# Reading a nanobody interface on a PaaI family thioesterase

The target, a bacterial PaaI family thioesterase: MRLLYLGDGEASFEAFPSRKFYNPQQRTHGGYAAALLDSAMGCAIFSRLGKESNFGTIELKVNFVRGIFAETGRLTCTGKVIHFGRRIQTAEARIIDAAGKLYAHGSGTFMVYNE

The starting nanobody: QVKLEESGGGLVQAGRSLRLSCAASEHFSNFFFTGWFRQAPGKERESVAVIGRDDGSTSYADSVKGRFTISRDNAKKTLYLQMNSLKPEDTAVYYCAALRVGSVFRLSWGQGTQVTVSS

Backbone model:
Amino acid sequence: MRLLYLGDGEASFEAFPSRKFYNPQQRTHGGYAAALLDSAMGCAIFSRLGKESNFGTIELKVNFVRGIFAETGRLTCTGKVIHFGRRIQTAEARIIDAAGKLYAHGSGTFMVYNE
Amino acid sequence: QVKLEESGGGLVQAGRSLRLSCAASEHFSNFFFTGWFRQAPGKERESVAVIGRDDGSTSYADSVKGRFTISRDNAKKTLYLQMNSLKPEDTAVYYCAALRVGSVFRLSWGQGTQVTVSS
Repeated sequence: MRLLYLGDGEASFEAFPSRKFYNPQQRTHGGYAAALLDSAMGCAIFSRLGKESNFGTIELKVNFVRGIFAETGRLTCTGKVIHFGRRIQTAEARIIDAAGKLYAHGSGTFMVYNE
Repeated sequence: QVKLEESGGGLVQAGRSLRLSCAASEHFSNFFFTGWFRQAPGKERESVAVIGRDDGSTSYADSVKGRFTISRDNAKKTLYLQMNSLKPEDTAVYYCAALRVGSVFRLSWGQGTQVTVSS
């Protein structure tokens, strides 16, 4: 995973799918796309945090649009904060390729906690 | 708990340079990202420069591109920010930060170092 941008409630990174993320049907597991989206959203939130904090995903919704294969090549995953409260944050993210084709997108709810 | 300690801040004239250091108590392979944030009086904390774990890829705020360079020495567990062509607008407390991603996102901060740029 390669960082492209992080700041002001946004994060983008590149990822290259591989066969180690395949399910038994020889395509990437739905969890792969979900993990990319979750990471992009979490990093977007990280760019806005001003104090030492732990936070975690409490809800993640993913729409799978196109299958991802090792041959798909470079993907860009971009996350953006939608709402930034003291305790609850929401964000959205998407996965596109170099041609601009959408592979997945989603939203998530995150919660800050002490400890 | 990771410990992060900044140093190298101070008073400097506009146009001059400073180098900030951040000593970490753990190896940088343990963090997803590490970076520098800053907070000017009366403003919210903002990202300045971030460096990724795996390939050392970097991201900079538009206001510092071309002037600031983030780097790290993995053997010394030290993160650096080279700040060139400093401007009064760069005046802020600068914080080192580290993000660990696992079942939760764990964010750690240093105590901060003051940078003051006089005109």

The site spans the target's N-terminal stretch, M1 to L6, a helix bearing D38, G42, C43 and F46, and a loop leading into the strand of S53 and F55. The nanobody's CDR2 lies along the N-terminal stretch, CDR1 reaches M1, L6 and C43, and CDR3 covers the helix while pairing its backbone with the strand.

All structures and binding changes here are computational predictions, not experimental observations. Numbering is sequential along each chain and follows no antibody scheme. Replacements are always in the binder, and each trial is compared with the parent sequence, the best design up to that point.

## 1. D54→E

D54 in CDR2 only grazes the target's M1. What happens when its acidic side chain grows by one carbon?

The design ranks about the same, and the parent sequence stays. E54 reaches far enough to hydrogen-bond with the backbone of M1, but a bond at an exposed chain end may gain little over bonding to water.

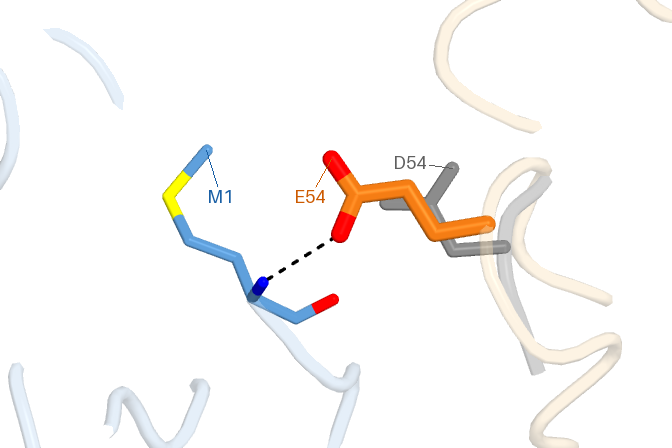
D54→E beside target M1, with the old side chain in gray, the new one in orange and target residues in blue. Throughout, dashed lines are the polar contacts of just the one model drawn; the text counts only contacts that most of the models share.

## 2. S59→R

S59 in CDR2 rests against target L3 and Y5 and hydrogen-bonds to the backbone of L6. How does a long, positively charged residue fare here?

Predicted affinity is lower, so the replacement is dropped. R59 lies against L3 and L4, its predecessor's hydrogen bond is gone, and neighbouring contacts rearrange. Arginine probably needs more room than this close approach to the target strand allows.

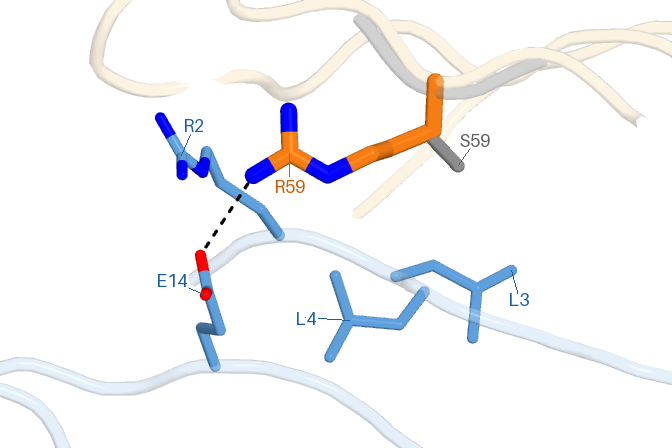
S59→R near target R2, L3, L4 and E14, with the old binder superimposed on the new pose.

## 3. L99→Y

L99 in CDR3 leans on F46 of the target helix. What does tyrosine do in its place?

It ranks worse and is not kept. No reliable bound arrangement emerges for this design, so there are no contacts from which to explain the result.

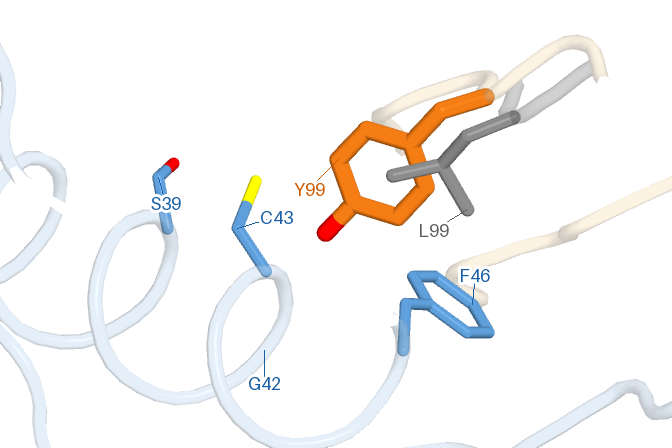
L99→Y with target S39, G42, C43 and F46.

## 4. L107→A

L107 in CDR3 touches target F46 and L49, and its backbone hydrogen-bonds to that of S53. What follows from trimming it to a methyl group?

The modelled interface improves, and this becomes the parent sequence. A107 gives up L49 but keeps F46 and the backbone bond. Elsewhere, binder F32 reaches target F13, binder S57 meets R2, and the binder's S47 bonds to the backbone of L6. The smaller side chain may let the whole nanobody settle more snugly.

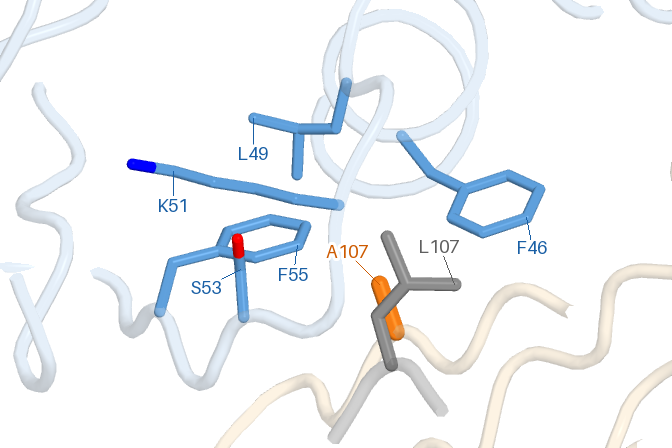
L107→A among target F46, L49, K51, S53 and F55.

## 5. D54→S

Binder D54 still just brushes the target's M1. Does exchanging its charge for a small hydroxyl matter?

The ranking hardly moves, and aspartate stays. S54 makes no lasting contact with the target, suggesting that the aspartate contributes little to begin with.

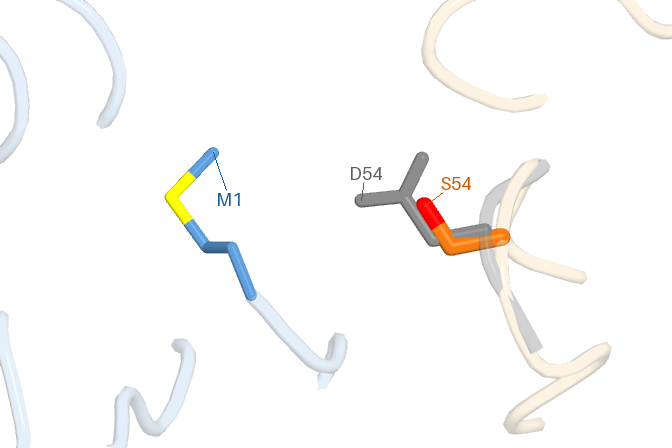
D54→S beside target M1.

## 6. F32→L

F32 in CDR1 sits against target M1, F13 and C43. How does leucine compare with the aromatic ring?

The predicted effect is neutral, and the parent sequence is unchanged. L32 holds on to M1 alone. The ring's additional contacts apparently add little, at least when another hydrophobic residue takes its place.

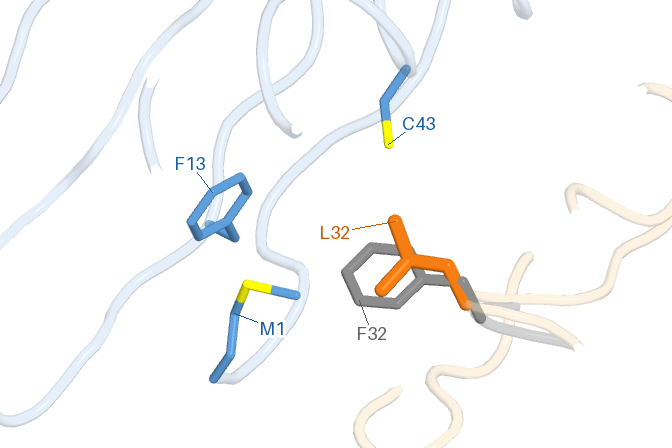
F32→L with target M1, F13 and C43.

## 7. L99→F

Binder L99 now touches both C43 and F46 on the target helix. What about a ring without tyrosine's hydroxyl?

This design ranks level with the parent sequence and is not adopted. F99 keeps both contacts and extends to G42 and F55, while binder S59 loses touch with L3. There is evidently room for a ring, which casts suspicion on the hydroxyl in trial 3.

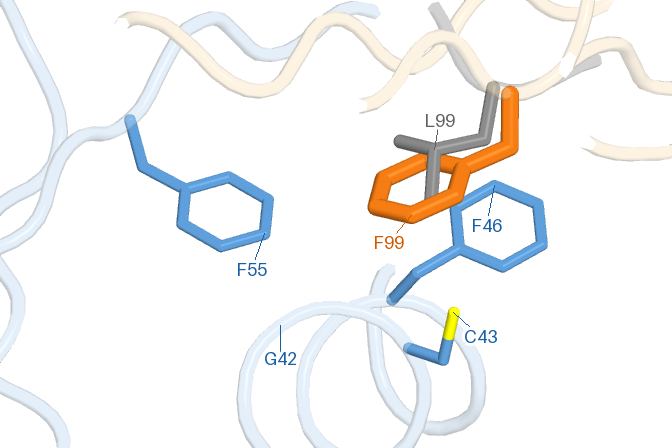
L99→F among target G42, C43, F46 and F55.

## 8. T58→K + A97→V + F105→L

T58 in CDR2 and A97 in CDR3 make only glancing contact with target L3 and F46, respectively. F105 in CDR3 lies against D38, S39, G42, F55 and F110 and pairs its backbone with F55. How do these replacements add up?

The predicted effect is negative, and none is carried forward. K58 merely skims L4, while V97 presses on F46. L105 retains G42, F55 and the backbone bond but loses D38, S39 and F110. An underfilled pocket is a plausible cause, though the three replacements cannot be separated.

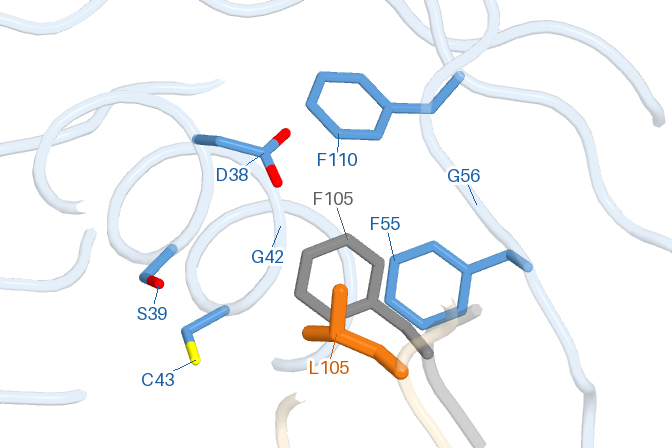
F105→L amid target D38, S39, G42, C43, F55, G56 and F110.

## 9. S59→G

In the parent sequence, S59 touches target L3 and hydrogen-bonds to the backbone of L4. What if it has no side chain at all?

Predicted affinity is essentially unchanged, so serine remains. G59 only brushes L4, while binder S108 gains a hydrogen bond to target E52. Since serine's bond seems dispensable, arginine's trouble in trial 2 more likely comes from its bulk or charge.

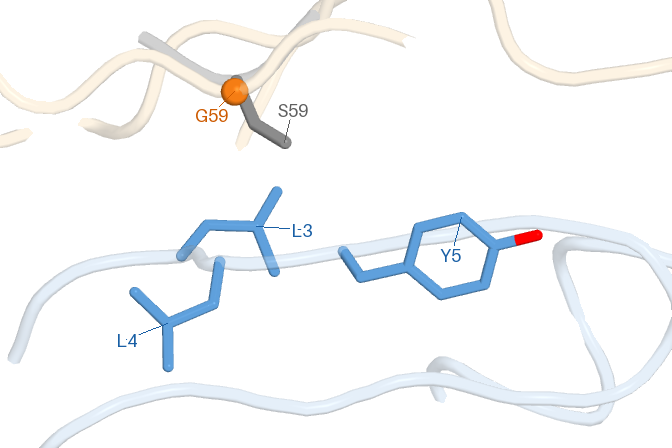
S59→G alongside target L3, L4 and Y5.

## 10. G52→M + D54→E + V101→I

G52 in CDR2 has no persistent target contact, D54 grazes target M1, and V101 in CDR3 grazes S39. What comes of enlarging all three?

The design ranks higher, and all three replacements enter the parent sequence. M52 lies against L3 and F13, E54 bonds to the backbone of M1, and I101 lightly touches S39 and C43. Methionine covering a hydrophobic patch is an attractive explanation, especially as D54→E alone is neutral in trial 1. Still, no trial isolates it.

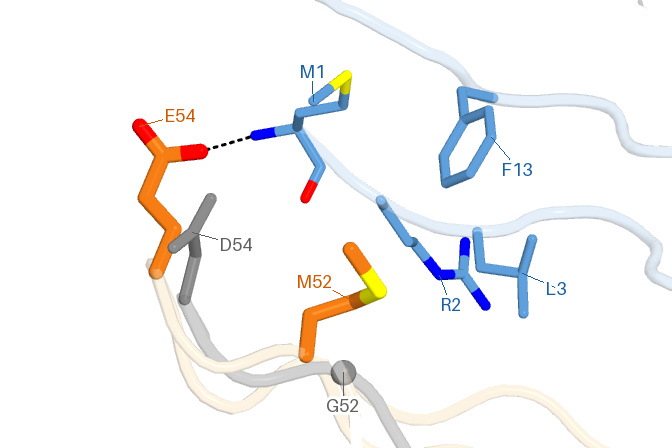
G52→M and D54→E near target M1, R2, L3 and F13.

## 11. L99→Y

Binder L99 continues to rest on target C43 and F46. How does tyrosine behave in the present parent sequence?

It ranks far worse, and leucine stays. Y99 contacts C43, F46 and F55 and hydrogen-bonds to the backbone of G42 and C43. Meanwhile, binder F105 loses D38, and binder R45 loses its bond to G50.

Given that phenylalanine is tolerated, the hydroxyl is the likely problem. Burying it means stripping away water, and a helix backbone already bonded to itself may offer little in return.

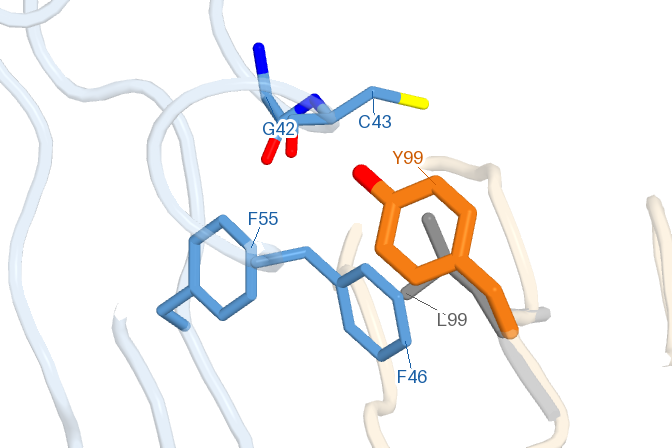
L99→Y against target G42, C43, F46 and F55.

## 12. F33→V

F33 in CDR1 contacts target L6 and F46 in the parent sequence. What happens when a short, branched side chain replaces the ring?

Predicted affinity is higher, and valine joins the parent sequence. V33 touches the same target residues. Around it, binder V50 regains L6, binder M52 reaches M1, and binder F37 shifts from L6 to the target's S47. Valine may supply the needed hydrophobic surface while leaving its neighbours more room.

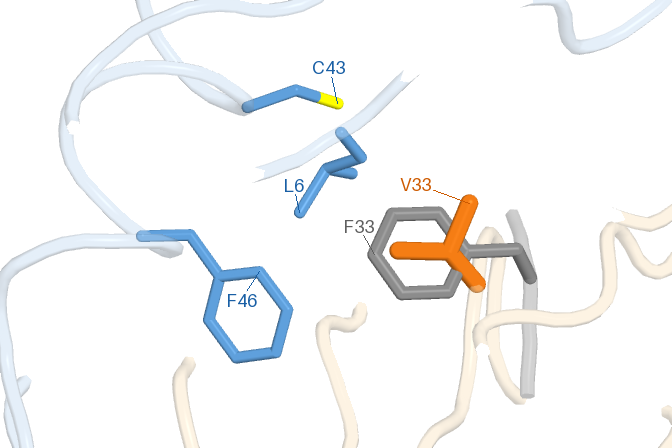
F33→V with target L6, C43 and F46.

## 13. E54→D + V104→T + F105→Q

Binder E54 bonds to the backbone of target M1, V104 touches Y113, and F105 sits among D38, G42, F55 and F110. What results from shortening the first and making the other two polar?

The modelled interface deteriorates sharply, and the parent sequence stands. D54 loses hold of M1, while T104 keeps Y113 and adds N54. Q105 preserves the backbone bond, but F55 is its only remaining partner. With position 54 indifferent in single replacements, the lost hydrophobic surface in CDR3, particularly the ring, is the likelier cause.

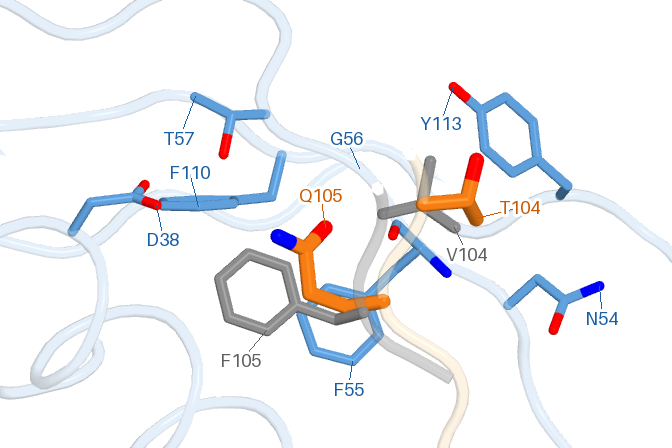
F105→Q and V104→T near target D38, N54, F55, F110 and Y113.

## 14. N30→G

N30 in CDR1 has no regular partner on the target. Does removing its side chain make a difference?

The design ranks neither higher nor lower, and asparagine is retained. G30 is equally out of contact, and any added loop flexibility seems to matter little.

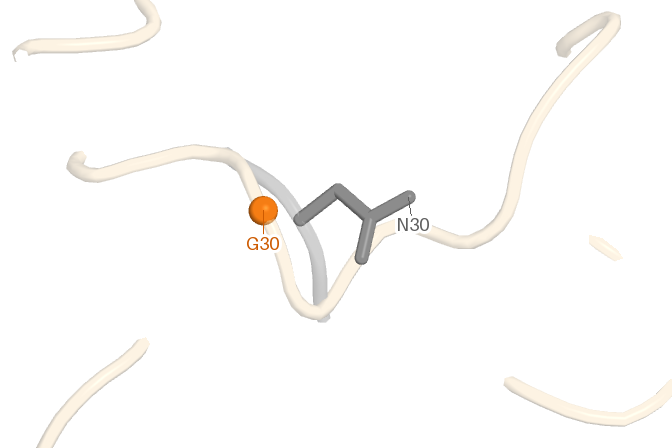
N30→G, with no target residue near enough to be drawn.

## 15. D55→G

D55 in CDR2 lies against the target's R2, an acid beside a base. What does glycine do to that pairing, and to the design?

The predicted effect is negligible, so D55 stays. G55 no longer engages the target. The opposite charges are probably exposed enough for water to screen much of their attraction.

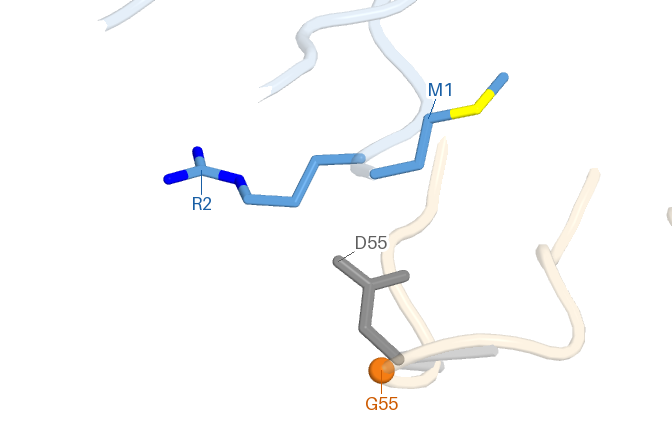
D55→G near target M1 and R2.

## 16. F32→N + L99→F + F105→W

Binder F32 touches target M1, F13 and C43, L99 touches C43 and F46, and F105 occupies its pocket between helix and strand. How does one polar replacement combine with two larger aromatic ones?

Predicted affinity is much lower, and the set is discarded. N32 falls out of contact, and F99 lies against L6 and F46. W105 keeps D38, G42 and F55, including the backbone bond, and adds S39 and C43 but loses F110. Binder V33 lets go of L6 and F46, and binder F37 also loses F46.

The larger rings may crowd one another, or position 32 may need a hydrophobic residue. L99→F is neutral alone in an earlier parent sequence, but blame here cannot be assigned to any one replacement.

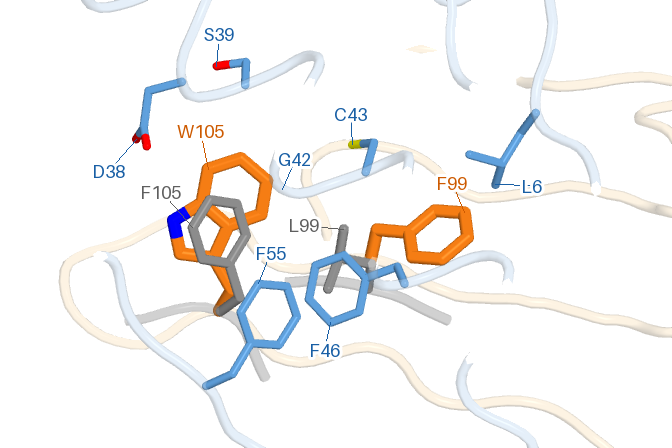
F105→W and L99→F among target L6, D38, S39, G42, C43, F46 and F55.

## What this target wants from a binder

The best design is the one from trial 12, carrying F33→V + G52→M + D54→E + V101→I + L107→A. It ranks far better than the start, and its interface is predicted with confidence.

Its sequence: QVKLEESGGGLVQAGRSLRLSCAASEHFSNFFVTGWFRQAPGKERESVAVIMREDGSTSYADSVKGRFTISRDNAKKTLYLQMNSLKPEDTAVYYCAALRIGSVFRASWGQGTQVTVSS

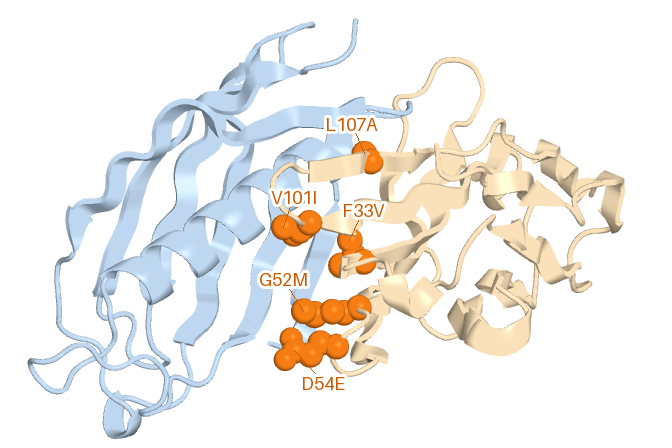
The final complex, with the target in pale blue, the binder in pale orange and side chains that differ from the start as orange spheres.

The predictions favor hydrophobic side chains of well-matched size. Around target F46, binder positions 33 and 107 do better with valine and alanine than with their bulkier originals, while position 99 accepts leucine or phenylalanine. Binder F105 fills the pocket formed by target D38, G42, F55 and F110, and the backbones at binder positions 105 and 107 pair with the target strand. Every design that replaces F105 ranks lower, although each also carries other replacements.

Along the target's N-terminal stretch, the predictions favor methionine at binder position 52, reaching L3 and F13, with the caveat that it is tested only alongside E54 and I101. Position 32 works with phenylalanine or leucine, and position 59 with serine or glycine. Positions 30, 54 and 55 are indifferent to the single replacements tried.

The replacements to avoid, on these predictions, are tyrosine at binder position 99, arginine at 59 and, more tentatively, anything that displaces the phenylalanine at 105. An added hydrogen bond or contact is not enough by itself to raise predicted affinity; the side chain also has to suit the space and polarity of its surroundings.